Nanobody variants against an IclR family regulator

The target was an IclR family transcriptional regulator from Alphaproteobacteria. The site consisted mostly of loops, around a serine-containing stretch and an exposed phenylalanine and leucine, with charged residues nearby. All structures and binding outcomes here were computed, and none was measured.

Target sequence: MTEDLMQDDTEAGDRQFVTALARGLDILGCFKSGDRFLSNHEITRRTGLARPTVSRLTHTLTRTGHLIRDDKNGEYRLSPKVLQLGFSVLAATNITERFATDMEALSRGPNPYVTAALAERAGTRAVYLAACRSHQAVSLSIEVGARLPLFYSSIGRAILVGMTAEKRAEILAQGIREFPGQRQRMEDSVRDALKDHETYGYCTSFGAWKPEINAIAAPLLSVDGTTVYGVNVGGPSFLVSPEELHEHYGPRLIDVVASFSRT

Starting nanobody: QVQLQESGGGLVQAGGSLRLSCAASGSTSNILAMGWYRQAPGKEREQVAGIPRDGKTQYADSVKGRFTISRDNDTVYLQMNSLKPEDTAVYYCAAVGPNEKRKSLLKWYWGQGTQVTVSS

Predicted structure:
């Protein structure tokens, strides 16, 4: 069973859905941090689209200026035109500027390996909007625009916790449709995140997403109450312990998200 | 540029002991921490124990009081006592330190894994 055989039937009867557009956007979205060039073969592997579909869509994206093709080897890289879309998002939200001092304060504590990050939901992913590392030490790599699993990362779980029960159920249903074999894991993760937040005022992820990462996270509501962001603080599990996160960073995280809502 | 060589795995009866070793070579002066993860059949990989170059050792709750991590220069040891069948897993040595290309960023290094089997 391939994704190509599932065209236009992900939601029965949605006649406004343009499958080719969605697939073209998926191609743009398959580029990750550290990629310079990808071949059509690699794009095919990453997106799960049929090879002829990838060939036609990369041709179109090149013609529209969203991809740049290397004439020598036929590989593609993202055009700077795509970067402009991301900056337009950041400019419109203002959240990264308004929360910048709080982000720095979260990352600056006694542990030099801690990083703070801010994210927003896009579909079934969380997307980093900002990160602040300790400038005096080595830290995890967090790149603005990088996508994370909404249901398993600390920051994504915090976003879900900050939503209404109705919206959370809708998003969970969407995630289950995308990855049906993960239903139980997703349901368990959401339940556990709600319980963590009720218990601590934040969600925990101690090796639960990636075993080498410990983090805590809390929802951050926009000033007008219309958007739920996630804020986390964490680092390598060998260098940042659950005890330290609970004892030192937990209270900071709670204070920061509470005080932001009063500005 | 960090290579990790593991040894000491094997088969042991419940209640027994094993000692794992992991020697790091290459660009080891920049290693910030070393330790062990494990992955049991059908389960996610999990941290077992970690030892930073300067700092407090860390243990998973499931092994506290039974396992002891120690470090001698670039070699890390895991003394595993009072072993239980649920400790059966592939044990991976890991190290974390600065990325060679971006020294302000972290990079993880992994061993090949060594099997520990605890029979009941």
């Amino acid at each position: 069973m391939t994704e190509d055989l599932m065209q236009d039937d992900t939601e029965a009867g949605d006649r406004q859905f343009v499958t080719a557009l969605a697939r073209g956007l998926d191609i743009l979205g398959c580029f990750k941090s550290g990629d310079r060039f990808l071949s059509n073969h690699e794009i095919t592997r990453r997106t799960g689209l049929a090879r002829p579909t990838v060939s036609r869509l990369t041709h179109t994206l090149t013609r529209t200026g969203h991809l740049i093709r290397d004439d020598k080897n036929g590989e593609y890289r993202l055009s700077p035109k795509v970067l402009q879309l991301g900056f337009s998002v950041l400019a419109a939200t203002n959240i990264t500027e308004r929360f910048a001092t709080d982000m720095e304060a979260l990352s600056r504590g006694p542990n030099p390996y801690v990083t703070a990050a801010l994210a927003e939901r896009a579909g079934t992913r969380a997307v980093y909007l900002a990160a602040c590392r300790s400038h005096q030490a080595v830290s995890l790599s967090i790149e603005v625009g990088a996508r994370l699993p909404l249901f398993y990362s600390s920051i994504g779980r915090a976003i879900l916790v900050g939503m209404t029960a109705e919206k959370r159920a809708e998003i969970l249903a969407q995630g289950i449709r995308e990855f049906p074999g993960q239903r139980q894991r997703m349901e368990d993760s959401v339940r556990d995140a709600l319980k963590d937040h009720e218990t601590y005022g934040y969600c925990t992820s101690f090796g639960a997403w990636k075993p080498e990462i410990n983090a805590i996270a809390a929802p951050l509501l926009s000033v007008d109450g219309t958007t739920v962001y996630g804020v986390n603080v964490g680092g390598p599990s060998f260098l940042v312990s659950p005890e330290e996160l609970h004892e030192h960073y937990g209270p900071r995280l709670i204070d920061v998200v509470a005080s932001f809502s009063r500005t | 540029q960090v290579q990790l060589q593991e040894s000491g795995g094997g088969l042991v009866q419940a209640g027994g002991s094993l000692r794992l070793s992991c020697a790091a070579s290459g660009s080891t002066s920049n290693i910030l921490a070393m330790g062990w993860y494990r992955q049991a059949p059908g389960k996610e990989r999990e941290q077992v124990a970690g030892i930073p170059r300067d700092g407090k050792t860390q243990y998973a709750d499931s092994v506290k009081g039974r396992f002891t991590i120690s470090r001698d220069n670039d070699t890390v040891y895991l003394q595993m006592n009072s072993l239980k069948p649920e400790d059966t897993a592939v044990y991976y040595c890991a190290a974390v330190g600065p990325n060679e290309k971006r020294k302000s960023l972290l990079k993880w290094y992994w061993g090949q894994g060594t099997q520990v089997t605890v029979s009941s």

Numbering runs sequentially along each chain, without an antibody scheme. The nanobody's CDR1 lay against target Phe238 and Leu239, CDR3 followed target Val138 to Ser141, and the framework met target Pro211 and Glu212. Each variant was made from the best design so far, called the template, and compared with it.

The V96A+L105P variant was predicted to associate less readily than the template. In CDR3, Ala96 no longer reached target Leu239. Pro105 still touched target Ser141, but binder Ser104 lost its backbone hydrogen bond to target Ser139. Proline may have distorted the loop, though either change could have been responsible.

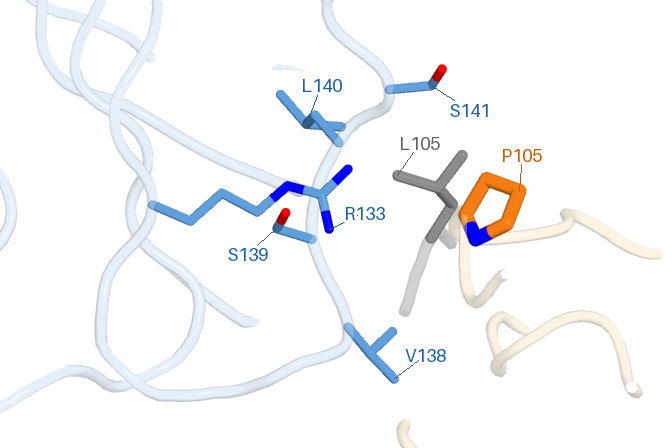
L105P near target Ser139 and Ser141, with the old side chain gray, the new one orange and target residues blue. Throughout, dashed lines are the polar contacts of just the one model drawn; the text counts only contacts that most of the models share.

With L106F+W108Y, the nanobody became a weaker binder in the prediction, and its pose shifted. Leu106 in CDR3 had lain against target Val138, Ser139, Leu140 and Pro236, pairing its backbone with Ser139. Phe106 lost that pairing and met target Tyr113, Arg133 and Pro236, perhaps because its ring fitted the original space poorly. Tyr108 gained a hydrogen bond to the backbone of target Glu212 but left target Phe238.

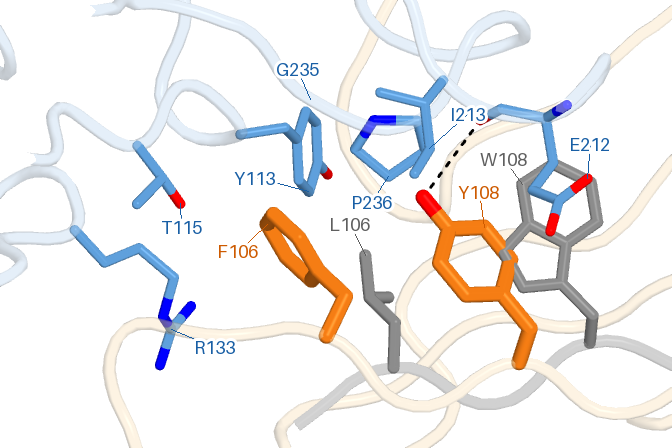
L106F+W108Y near target Tyr113, Arg133, Glu212 and Pro236.

For Q58E+L105E, the predicted affinity held steady. Glu58 in CDR2 lost glutamine's hydrogen bond to the backbone of target Phe238. Glu105 gained one to target Ser141 but sat close to the like charge of target Glu143, so gains and losses may have canceled.

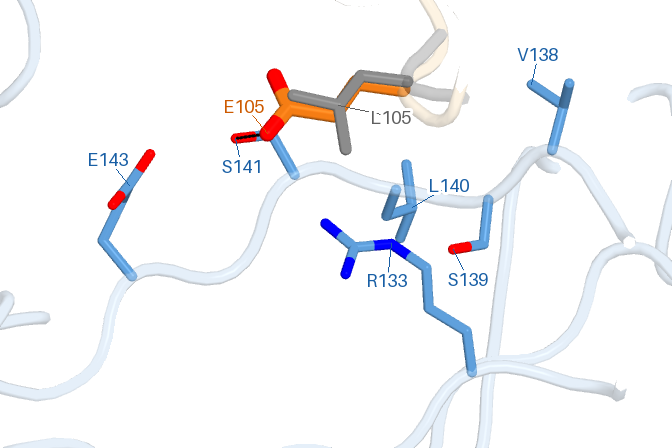
L105E beside target Ser141 and Glu143.

R102Y+L105Y had essentially no effect on modelled binding. Neither arginine nor tyrosine at CDR3 position 102 held a steady contact. Tyr105 touched target Leu140 as well as Ser141, suggesting room for a ring but little reward for it.

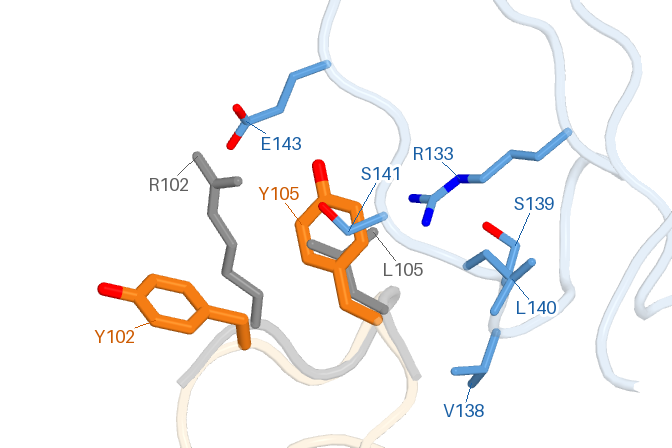
R102Y+L105Y, with target Leu140 and Ser141.

The L32I+L106I variant was expected to associate as readily as the template. Ile32 in CDR1 added target Val138 to its contacts with Tyr113 and Leu239. Ile106 gave up target Leu140 but preserved the backbone pairing, as might be expected of a similarly sized hydrocarbon.

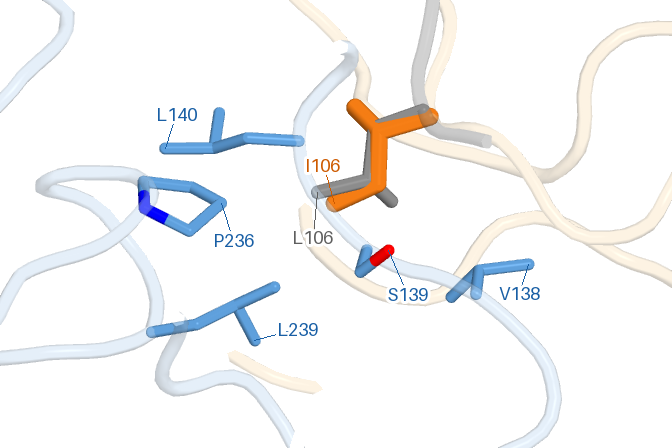
L106I among target Val138, Ser139, Leu140 and Pro236.

Once P52R+S104D was introduced, the nanobody became a tighter predicted binder, and this variant became the template. Pro52 in CDR2 had only grazed the target. The longer Arg52 hydrogen-bonded to the backbone of target Phe238 and Leu239 and formed a salt bridge with target Glu244, as did binder Lys56. Asp104 kept the backbone pairing and added a salt bridge to target Arg133. Both changes supplied complementary charge, and this comparison could not separate them.

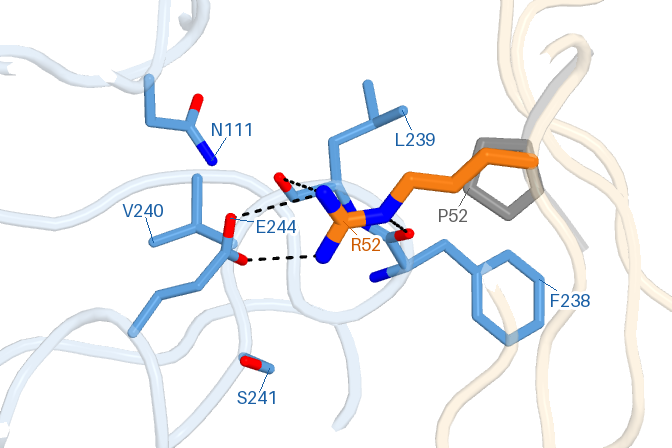
P52R beside target Phe238, Leu239 and Glu244.

For L106I+W108F, the computed affinity improved, and both changes were carried forward. Ile106 lost contact with target Leu239 but stayed paired with Ser139. Phe108, smaller than tryptophan, remained on target Glu212 and Pro236 while leaving Phe238. Framework Gln47 gained hydrogen bonds to target Asn214 and the Pro211 backbone, so the smaller ring may have let the nanobody settle differently.

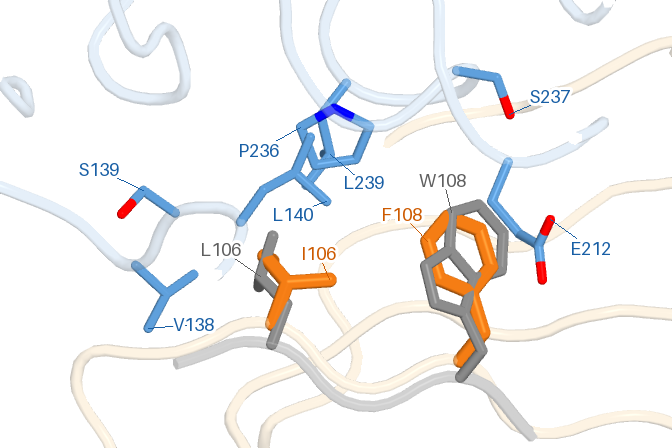
L106I+W108F near target Ser139, Glu212 and Pro236.

The predicted effect of T57L+I106L on binding was neutral. Position 57 in CDR2 held no steady contact either way, and Leu106 made the same contacts as isoleucine. Binder Gln47 lost its new hydrogen bonds, while binder Ala94, Val96 and Phe108 packed against target Phe238. This pointed toward W108F as the source of the previous gain.

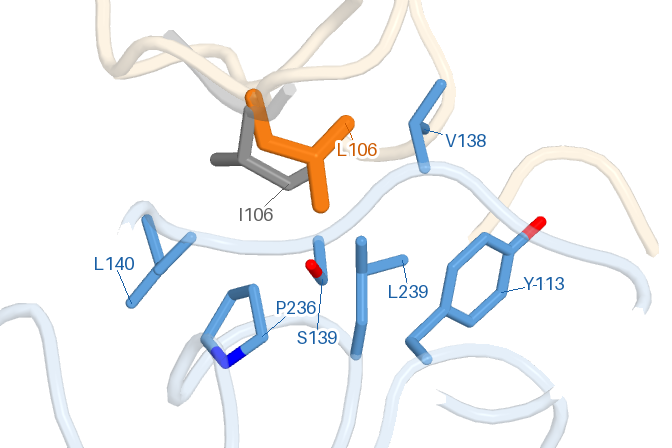
I106L beside target Val138, Ser139 and Pro236.

The G35L+L105N variant was predicted to associate far less readily than the template, and it could not be placed reliably on the target. Gly35 in CDR1 had lain just within reach of target Phe238, so leucine may have crowded that ring. Asn105 replaced a leucine that touched target Ser141, but without a trustworthy structure the cause remained uncertain.

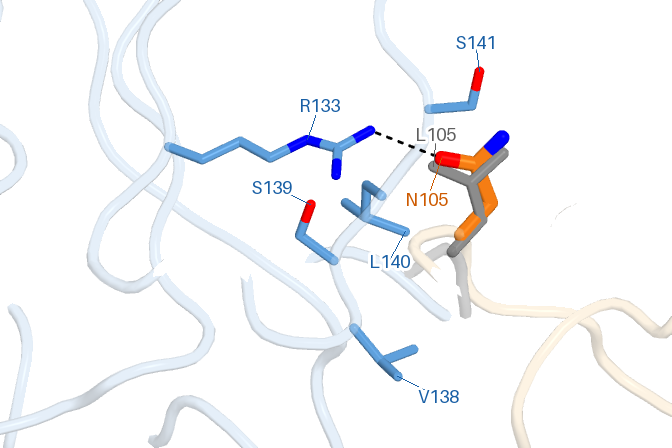
L105N, with target Ser139, Leu140 and Ser141.

With N99D+I106L, the nanobody was modelled as neither a tighter nor a weaker binder. Position 99 in CDR3 had no lasting contact before or after. Leu106 again preserved the backbone pairing, and the hydrogen bonds of binder Gln47 again gave way to packing on target Phe238.

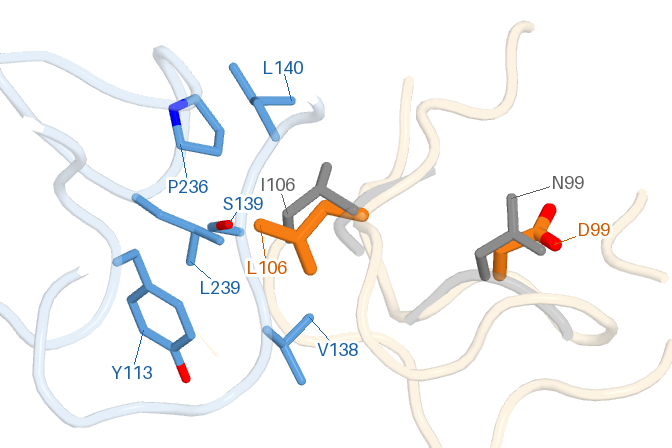
N99D+I106L, with target Val138, Ser139 and Pro236.

For D104S+L105I, the expected affinity stayed about level. Ser104 gave up the salt bridge to target Arg133 but kept its backbone hydrogen bonds to that residue and to Ser139. Ile105 touched target Ser141 as leucine had. The bridge thus seemed dispensable, making Arg52 the likelier source of the gain from P52R+S104D.

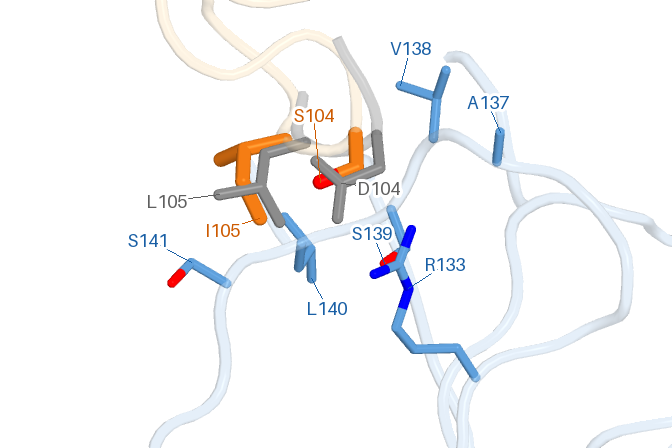
D104S+L105I near target Arg133, Ser139 and Ser141.

Q58N+I106H had a strongly unfavorable effect on predicted binding. The shorter Asn58 lost glutamine's hydrogen bond to the backbone of target Ser237 and only brushed the surface. His106 stayed paired with target Ser139 but traded Val138 for Leu140, and binder Arg52 lost its bond to the target Phe238 backbone. Short reach at 58, a polar ring at 106, or both could have accounted for the drop.

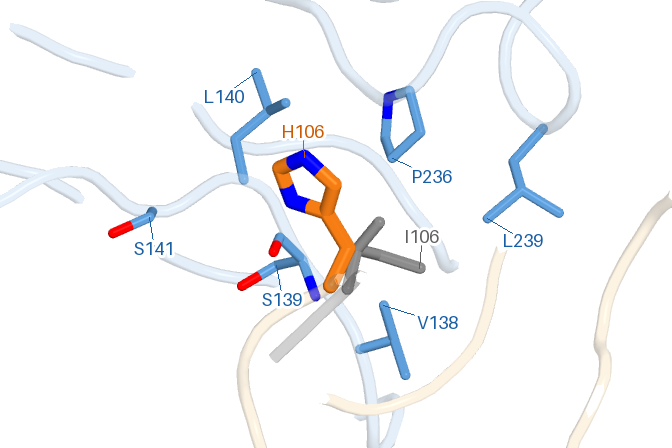
I106H among target Val138, Ser139, Leu140 and Pro236.

The V96T+F108N variant was computed to associate about as readily as the template. Thr96, shaped like valine, stayed on target Leu239. Asn108 left target Pro236 and scarcely reached Glu212. The contacts did not explain this tolerance, but shedding tryptophan's bulk may have mattered more than having phenylalanine.

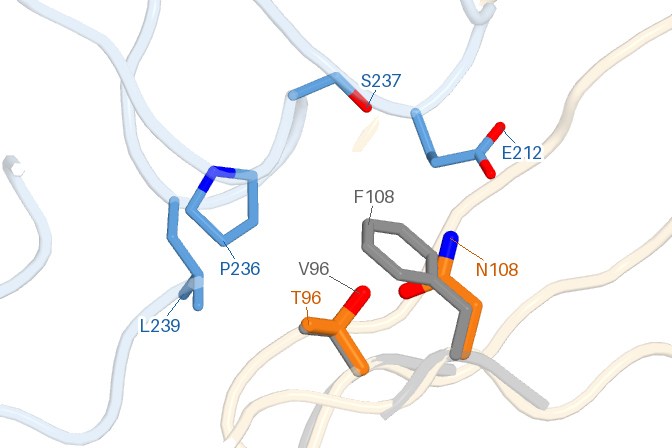
V96T+F108N near target Glu212, Pro236 and Leu239.

Once D104I+L105N was introduced, predicted binding was neither tighter nor weaker. Ile104 lost the salt bridge but still packed on target Arg133 and kept both backbone bonds. Asn105 left target Ser141 and hydrogen-bonded to Arg133. Its acceptance here implicated G35L in the earlier loss of the pose.

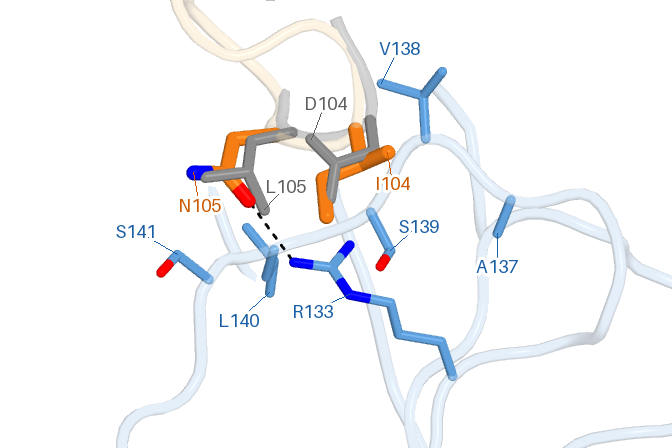
D104I+L105N beside target Arg133, Ser139 and Ser141.

The best design overall carried P52R+S104D+L106I+W108F. It was predicted to bind far better than the start, with a confidently modelled interface.

Final nanobody: QVQLQESGGGLVQAGGSLRLSCAASGSTSNILAMGWYRQAPGKEREQVAGIRRDGKTQYADSVKGRFTISRDNDTVYLQMNSLKPEDTAVYYCAAVGPNEKRKDLIKFYWGQGTQVTVSS

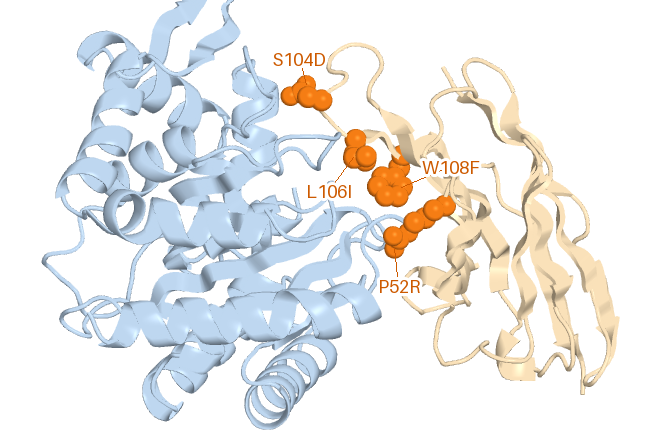
The whole final complex, with the target pale blue, the binder pale orange and side chains that differ from the start as orange spheres.

For this target, the predictions favored a binder that covered target Phe238 and Leu239 with nonpolar residues at 32 and 33 and valine or threonine at 96, and that paired its CDR3 backbone with target Ser139. They favored arginine at binder position 52, reaching target Glu244 and the nearby backbone, leucine or isoleucine at 106, and probably something smaller than tryptophan at 108. Binder positions 104 and 105 accepted varied side chains while the backbone pairing held. The changes to avoid, each seen only in a pair, were bulk at 35, alanine at 96, proline at 105, asparagine at 58 and aromatic rings at 106.